Target: YCII-related domain-containing protein from Acetobacteraceae, with the sequence MPQYVVIAWDGTDAGAPARRLAARPAHLDNVAPMVEAGRLKIGGAIVDEAGGMIGSVCILDVASREELDHWLATDPYVTGKVWQKIEVHPMRIAVQARHG

Starting antibody Fv (heavy chain H: and light chain L:, each numbered sequentially; unprefixed residues are the target's): VH: DVQLQESGPSLVKPSQTLSLTCSVTGDSIAGQFWSWIRKFPGNRLEYMGYVKSEELIFYNPSLKSRISITRDTSKNQYYLDLNSVTTEDTATYYCANLSKDYWGQGTLVTVSA VL: DIVLTQSPATLSVTPGNSVSLSCRASQSIFDNLHWYQQKSHESPRLLIKFASTLVSGIPSRFSGSGSGTDFTLSINSVETEDFGMYFCQQLLTRLRTFGGGTKLEIK

Predicted structure:
Amino acid sequence: MPQYVVIAWDGTDAGAPARRLAARPAHLDNVAPMVEAGRLKIGGAIVDEAGGMIGSVCILDVASREELDHWLATDPYVTGKVWQKIEVHPMRIAVQARHG
Amino acid sequence: DVQLQESGPSLVKPSQTLSLTCSVTGDSIAGQFWSWIRKFPGNRLEYMGYVKSEELIFYNPSLKSRISITRDTSKNQYYLDLNSVTTEDTATYYCANLSKDYWGQGTLVTVSA
Amino acid sequence: DIVLTQSPATLSVTPGNSVSLSCRASQSIFDNLHWYQQKSHESPRLLIKFASTLVSGIPSRFSGSGSGTDFTLSINSVETEDFGMYFCQQLLTRLRTFGGGTKLEIK
Repeated sequence: MPQYVVIAWDGTDAGAPARRLAARPAHLDNVAPMVEAGRLKIGGAIVDEAGGMIGSVCILDVASREELDHWLATDPYVTGKVWQKIEVHPMRIAVQARHG
Repeated sequence: DVQLQESGPSLVKPSQTLSLTCSVTGDSIAGQFWSWIRKFPGNRLEYMGYVKSEELIFYNPSLKSRISITRDTSKNQYYLDLNSVTTEDTATYYCANLSKDYWGQGTLVTVSA
Repeated sequence: DIVLTQSPATLSVTPGNSVSLSCRASQSIFDNLHWYQQKSHESPRLLIKFASTLVSGIPSRFSGSGSGTDFTLSINSVETEDFGMYFCQQLLTRLRTFGGGTKLEIK
């Protein structure tokens, strides 16, 4: 099963936090199937020193890069212009703490 | 071993609310997705929705105006309310955790005058 | 909604023979397809997840294949305990949808 890390950065303009807040409910809805299926292994916000959210990291299993690209093209954080720079890297999880 | 058990009335009159409880033993319901699925006469399965938390709930759009799925982690139970039922809501209702393949045994609910 | 079409509706087989059950999706779901078995008076049981992954504890005579829109559940050397209903289910979207089922019955 291919594994990928997605490292996504929000915009740096003054409106960026409001765009994330507005899109977050739809984003959580959009990732829920992958979370339930165990395919989104880790999802979280990247925070600045003050605790403000400035990006996201996702580690996930997908059948192919095509499926990942489909998700990225349709995710509310992409269509709502929350994420403005996205890095995708193939990876392999070597160590993982017990999920509890 | 985890067990799911549906409970509630087996007969409901049209226009009333169908209310079911799923009691879960052997695992905590916190942090997991808990679903309701129903099976109509003729073997058609319909996914009704899930609850994971008060902030993460999904309802089948065909039922959205009539359905509520809630939970009580202190009782380790989650619930289905389906308002304004008609005879077309007659089905066997299952509670389930699909990611773990946990299912209740199902409860037949008949909607009849 | 993503529609899943299962065929045939009924499949009669003599135990010991092999069969294949079809599930066709109305749009690509990649590998996001599960197969369930449901015997009379029982709850569904997951057989195959993500098109081809055999669930632990399910006999190896069951296998799944396909991706995109065309999926197949195969049972090599059907046993008498295998008779019952088989459903495919897509999990690409929050609105899970199921196929109409294939009844596997003794010939």

All structures and binding changes here are computed predictions, not measurements.

## Variant 1

Would H:Tyr50Asn leave the antibody binding the target any differently from the starting design?

Prediction: Yes, more strongly. In CDR-H2, the tyrosine only grazes Ala32, and the asparagine only grazes Glu36. Nearby, H:Leu56 gains packing against Ala32. Removing a bulky ring may let the loop settle against this target helix. The mutation is carried forward.

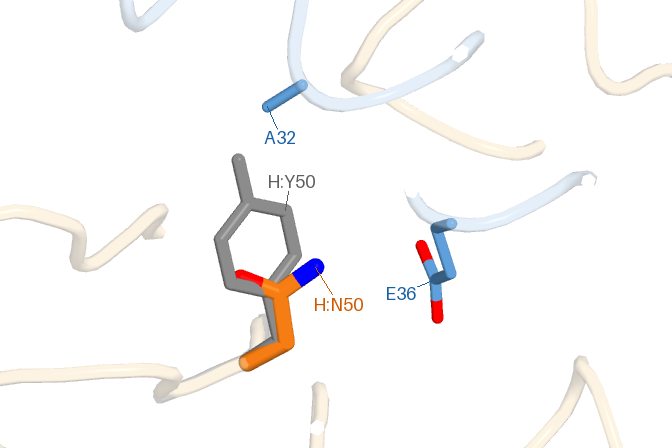
H:Tyr50Asn beside Ala32 and Glu36, with the old side chain gray, the new one orange and target residues blue. Throughout, dashed lines are the polar contacts of just the one model drawn; a bond that most other predictions lack is treated as absent in the text.

## Variant 2

Does H:Leu56Met/L:Arg96Lys cost us anything in binding compared with the best design so far?

Prediction: No, it gains binding. In CDR-H2, leucine's packing on Ala32 gives way to light methionine contacts with Leu28 and Ala32. In CDR-L3, lysine preserves arginine's salt bridge to Glu36. These contacts do not explain the gain, and neither mutation can be credited alone. Both are kept.

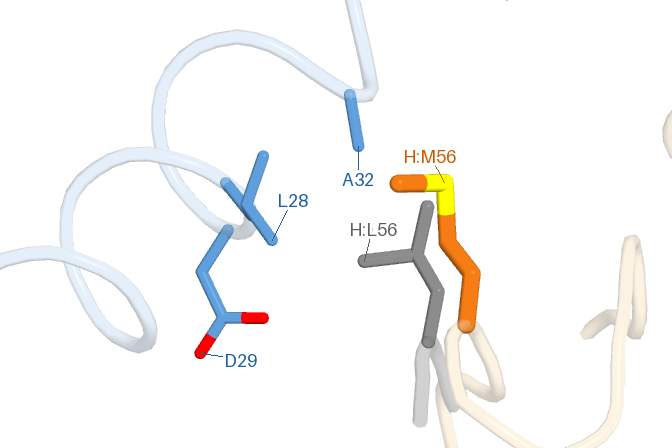
H:Leu56Met with target residues Leu28, Asp29 and Ala32.

## Variant 3

Can you tell me if H:Phe33Met compromises binding?

Prediction: Yes, severely. The CDR-H1 phenylalanine lies against Ala32, Val35 and Glu36, whereas methionine reaches only Glu36. A flexible chain, though hydrophobic, seems a poor substitute for a flat ring covering this patch of helix. H:Phe33 stays.

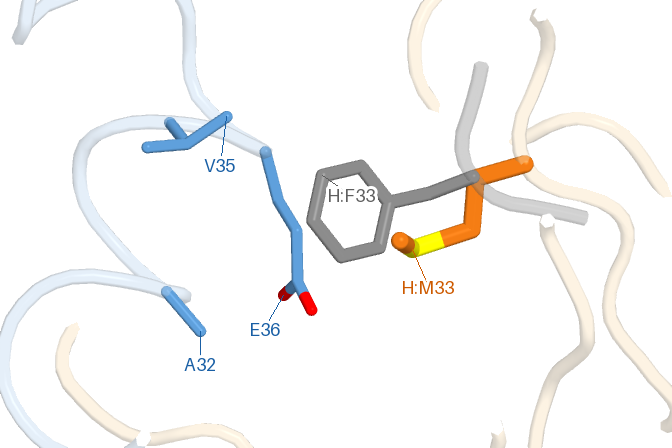
H:Phe33Met with target residues Ala32, Val35 and Glu36.

## Variant 4

Might H:Phe33Val make this antibody a weaker binder?

Prediction: Yes, a much weaker one. Valine holds on to Val35 and Glu36 but loses the ring's contact with Ala32. H:Lys52 now packs against Val35, and H:Met56 against Ala32 and Val35, yet these additions evidently cannot make up for the phenylalanine. The mutation is dropped.

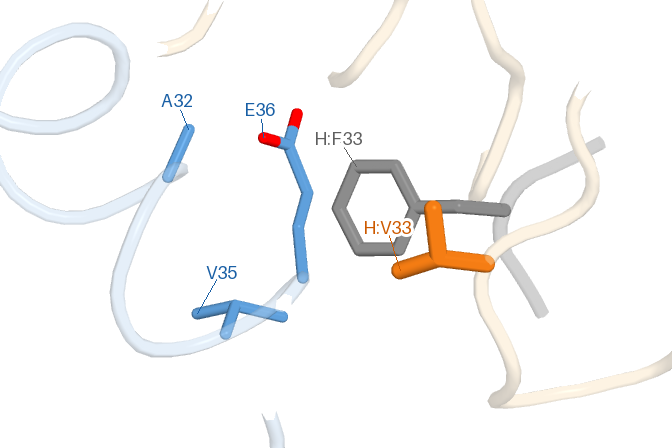
H:Phe33Val with target residues Ala32, Val35 and Glu36.

## Variant 5

How would you classify the effect of L:Leu91Met on affinity: enhancing, neutral or detrimental?

Prediction: Neutral. This CDR-L3 leucine rests against Ala37, and methionine touches both Ala37 and Glu36. Either hydrophobic side chain appears adequate, with no clear reward for the extra reach. The design keeps L:Leu91.

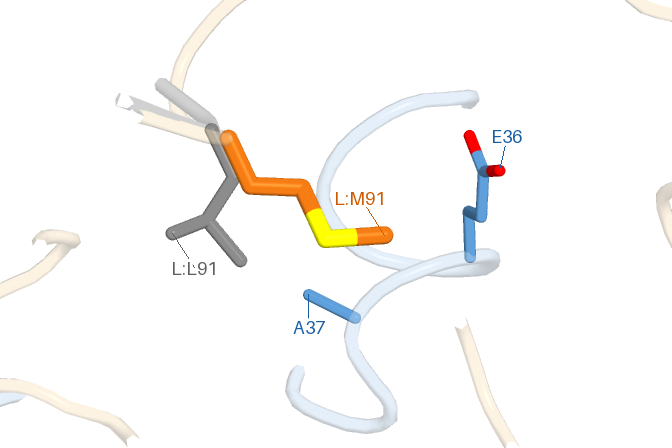
L:Leu91Met with target residues Glu36 and Ala37.

## Variant 6

Is binding worse or better with L:Phe30Ala/L:Leu91Tyr?

Prediction: Worse. The CDR-L1 phenylalanine covers Glu66, Glu67 and His70 on another helical stretch, while alanine makes no lasting contact. Its neighbors suffer too: L:Asp31 leaves Ala63, and L:Asn32 loses its hydrogen bond to Glu67. Tyrosine at L:91 keeps Ala37 and adds Glu36. The lost contacts point toward CDR-L1, although the pair cannot separate the two effects. Neither mutation is kept.

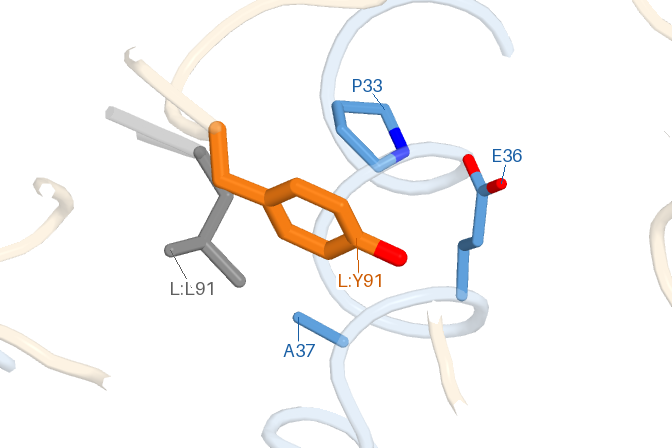
L:Leu91Tyr with target residues Pro33, Glu36 and Ala37.

## Variant 7

Would H:Phe33Trp/L:Leu91Tyr change how the antibody binds, relative to the best design so far?

Prediction: Yes, it binds far more weakly. The complex cannot be modelled with confidence, so we cannot say what replaces the packing of H:Phe33 on Ala32, Val35 and Glu36, or of L:Leu91 on Ala37. The same tyrosine found a place in variant 6, which hints that tryptophan is too large, but the combination could also be responsible. Both are discarded.

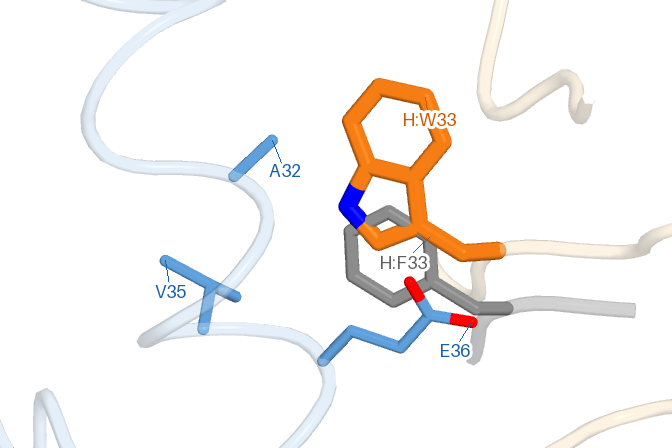
H:Phe33Trp with target residues Ala32, Val35 and Glu36.

## Variant 8

Does L:Phe30Asn cost any binding?

Prediction: Yes, binding is lost. The small polar side chain sustains none of the ring's contacts with Glu66, Glu67 and His70. Again L:Asp31 parts from Ala63 and L:Asn32 stops hydrogen bonding to Glu67, while new packing of H:Ser99 on Glu36 does not compensate. Since a single mutation does all this, the phenylalanine probably helps seat its whole loop, and it is retained.

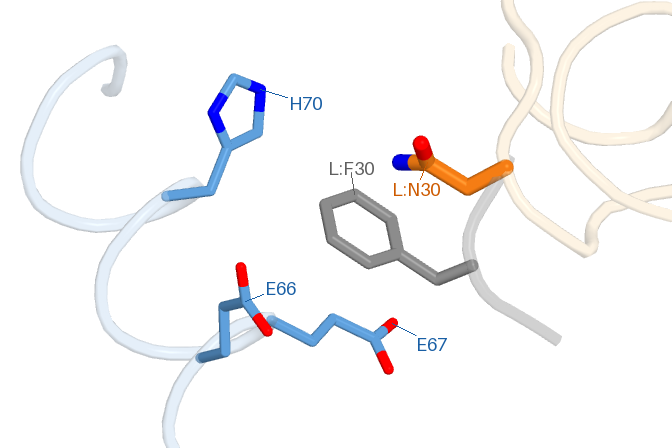
L:Phe30Asn with target residues Glu66, Glu67 and His70.

## Variant 9

Can you tell me if L:Leu92Thr compromises binding?

Prediction: No, binding is intact. This CDR-L3 leucine merely brushes Pro33 and Glu67, and threonine brushes Pro33 alone. So marginal a contact probably leaves little to lose from a smaller, more polar residue. With no clear gain either, L:Leu92 remains.

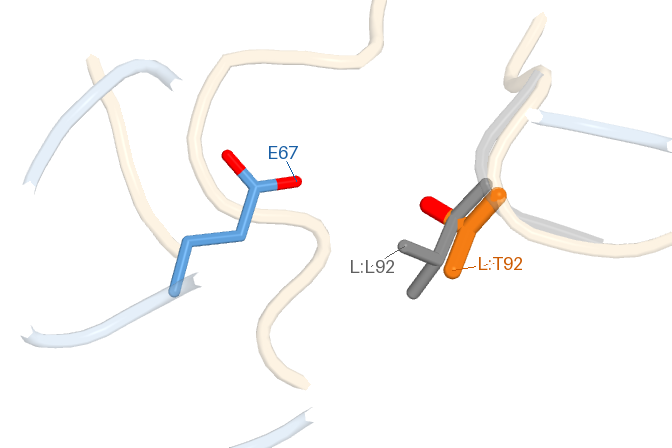
L:Leu92Thr with target residue Glu67.

## Variant 10

I wonder, does H:Leu98Asp make the antibody a weaker binder?

Prediction: Yes, a weaker binder. The CDR-H3 leucine makes only faint contact with Glu36, but aspartate puts a negative charge close to that carboxylate. Repulsion is the likely cause, and a new salt bridge from L:Arg94 to Glu36 does not rescue the variant. The leucine stays.

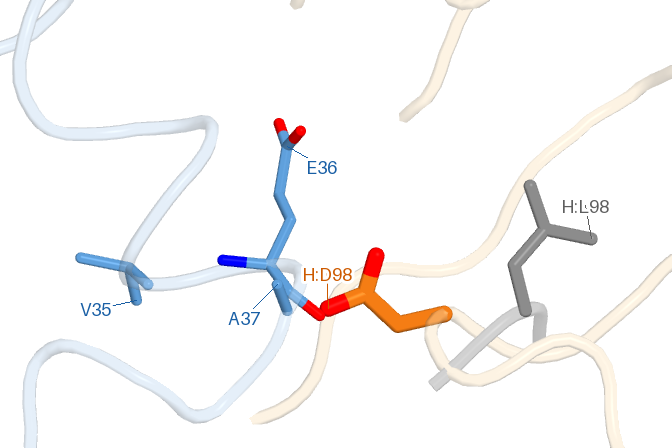
H:Leu98Asp with target residues Val35, Glu36 and Ala37.

## Variant 11

Is the effect of H:Ser99Thr on affinity enhancing, neutral or detrimental?

Prediction: Neutral. In the best design so far, this CDR-H3 serine hardly meets Glu36. Threonine packs against that residue and hydrogen bonds to its backbone. The added contacts bring no clear benefit, perhaps because a new hydrogen bond largely replaces one to water. The mutation is not adopted.

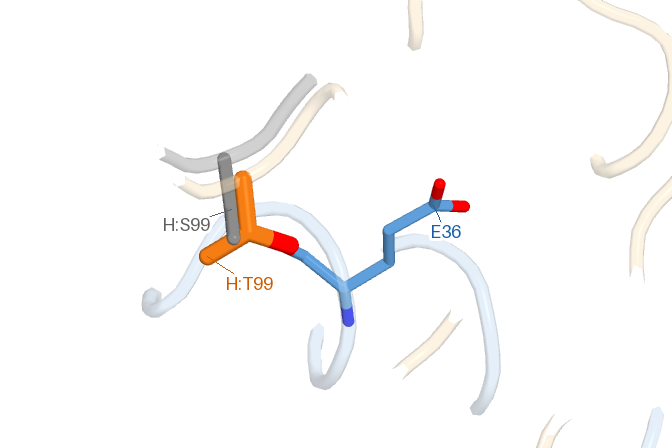
H:Ser99Thr with target residue Glu36.

## Variant 12

Is binding worse or better with L:Lys96Leu?

Prediction: Worse. Lysine forms a salt bridge with Glu36, as the original arginine did, while leucine has no stable contact with the target. Glu36 is surrounded by antibody side chains and probably needs this positive partner to offset its reduced access to water. L:Lys96 is kept.

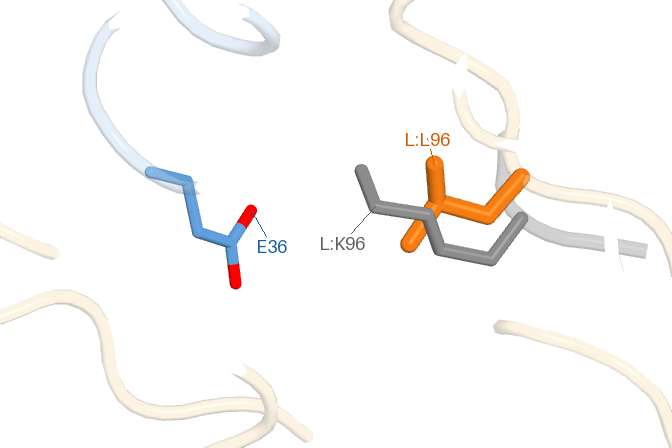
L:Lys96Leu with target residue Glu36.

## Variant 13

Would L:Phe30Pro bind any differently from the best design so far?

Prediction: Yes, more weakly. Proline still touches His70 but gives up Glu66 and Glu67. As with alanine and asparagine, the L:Asp31 contact with Ala63 and the L:Asn32 hydrogen bond to Glu67 disappear. All three replacements are smaller than phenylalanine, suggesting that the site needs a broad side chain. Proline is set aside.

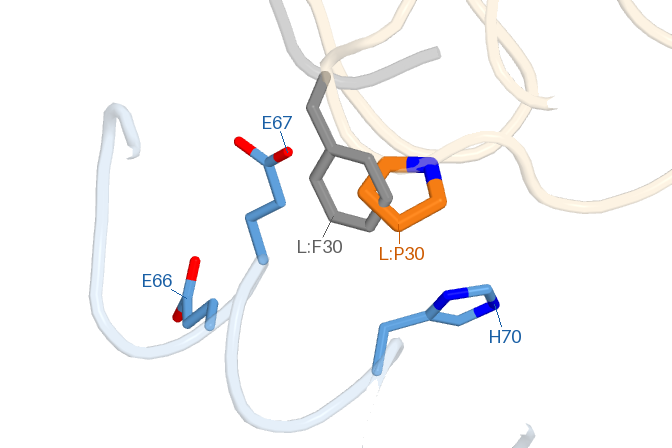
L:Phe30Pro with target residues Glu66, Glu67 and His70.

## Variant 14

Does H:Ser35Lys cost us anything in binding?

Prediction: Yes, it costs binding. The CDR-H1 serine only skims Glu36, whereas lysine packs against it and forms a salt bridge. H:Met56 also gains packing on Ala32, so the contacts alone do not account for the loss. Possibly a long, charged side chain is hard to bury here when L:Lys96 already pairs with Glu36. The serine remains.

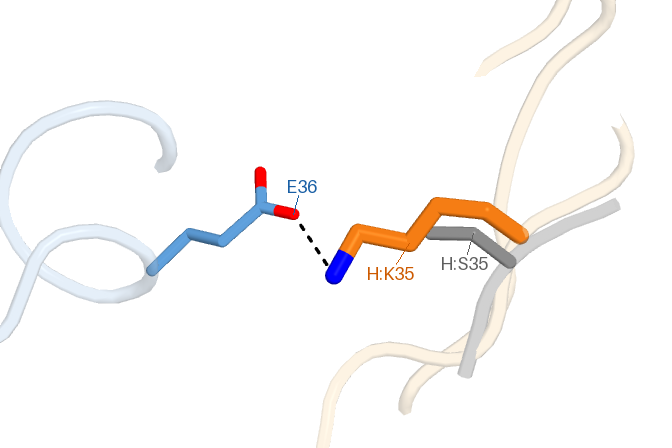
H:Ser35Lys with target residue Glu36.

## Variant 15

Can you tell me if L:Arg94Asn compromises binding?

Prediction: It doesn't; it strengthens it. The CDR-L3 arginine lies across Asp29, Ala32 and Pro33 and forms a salt bridge with Asp29. Asparagine keeps the Pro33 contact and hydrogen bonds to both the side chain and the backbone of Asp29. Meanwhile, H:Glu55 gains a salt bridge to Arg24 and H:Met56 packs on Ala32. The shorter residue may fit the helix more closely and let CDR-H2 engage as well. This mutation is carried forward.

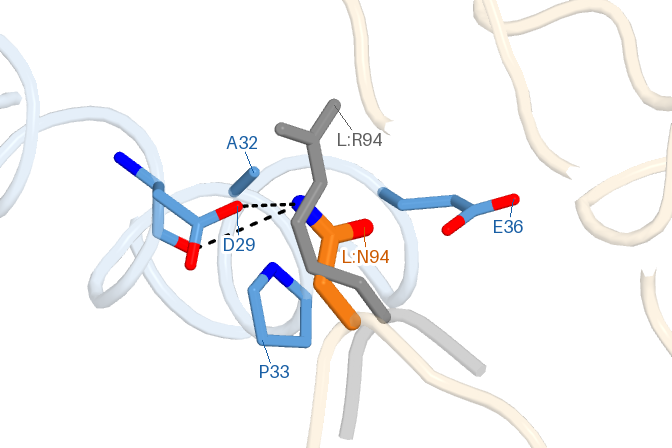
L:Arg94Asn with target residues Asp29, Ala32, Pro33 and Glu36.

## Variant 16

Might H:Phe58Arg leave us with a weaker binder?

Prediction: Yes, a weaker one. The CDR-H2 phenylalanine scarcely reaches Asp29. Arginine packs against it, forms a salt bridge with it and hydrogen bonds to the Leu28 backbone, while H:Asn50 gains a hydrogen bond to Glu36. These additions do not explain the decline, though stripping water from the charged groups could cost more than the new bonds repay. H:Phe58 stays.

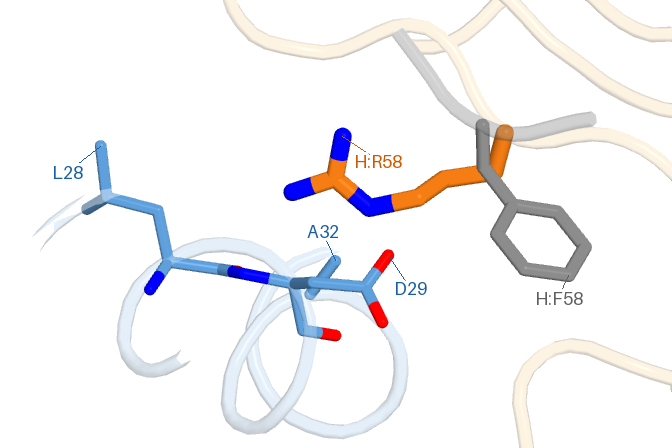
H:Phe58Arg with target residues Leu28, Asp29 and Ala32.

## Variant 17

How would you classify L:Asn94Glu for affinity: enhancing, neutral or detrimental?

Prediction: Detrimental. Glutamate packs against Asp29 and Pro33, but it loses both of asparagine's hydrogen bonds to Asp29 and brings two negative charges together. Asparagine outperforms both arginine and glutamate, which suggests that this position suits a compact, neutral hydrogen bond donor. It is retained.

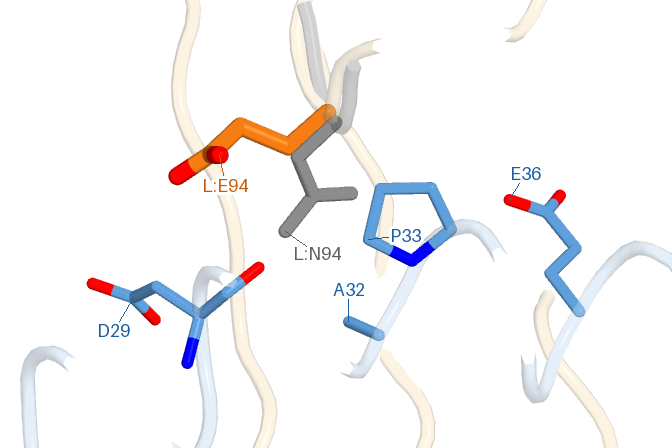
L:Asn94Glu with target residues Asp29, Ala32, Pro33 and Glu36.

## What the target wants

The best design overall is variant 15, which carries H:Tyr50Asn/H:Leu56Met/L:Arg94Asn/L:Arg96Lys. Its interface is modelled with confidence, and it is predicted to bind far better than the starting design.

Final sequence: VH: DVQLQESGPSLVKPSQTLSLTCSVTGDSIAGQFWSWIRKFPGNRLEYMGNVKSEEMIFYNPSLKSRISITRDTSKNQYYLDLNSVTTEDTATYYCANLSKDYWGQGTLVTVSA VL: DIVLTQSPATLSVTPGNSVSLSCRASQSIFDNLHWYQQKSHESPRLLIKFASTLVSGIPSRFSGSGSGTDFTLSINSVETEDFGMYFCQQLLTNLKTFGGGTKLEIK

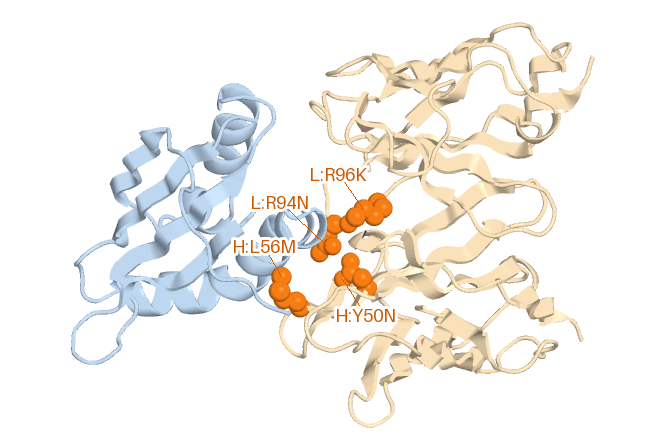
The final complex, with the target pale blue, the antibody pale orange and the side chains that differ from the start as orange spheres.

The predictions favor two phenylalanines lying against helical surfaces. H:Phe33 covers Ala32, Val35 and Glu36, and every variant that replaces it fares far worse. L:Phe30 covers Glu66, Glu67 and His70, and appears to help L:Asp31 reach Ala63 and L:Asn32 bond to Glu67.

Among the polar contacts, they favor a positive residue at L:96 to pair with Glu36, and asparagine at L:94 to hydrogen bond with Asp29. In CDR-H2, the smaller H:Asn50 is preferred to tyrosine, while H:Met56 rests on Ala32, though its benefit is seen only together with L:Lys96. The modelled interface also includes salt bridges from H:Glu55 to Arg24 and from L:Asp31 to Arg39, plus L:Phe50 packing on Ala37 and Arg39, but none of these three antibody positions is varied here. Modest substitutions at L:91, L:92 and H:99 make little predicted difference.

The predictions argue against shrinking either key phenylalanine, removing the charge at L:96, or placing acids at H:98 and L:94, beside Glu36 and Asp29. They also disfavor adding positive residues at H:35 and H:58, even though both form salt bridges with this acidic helix.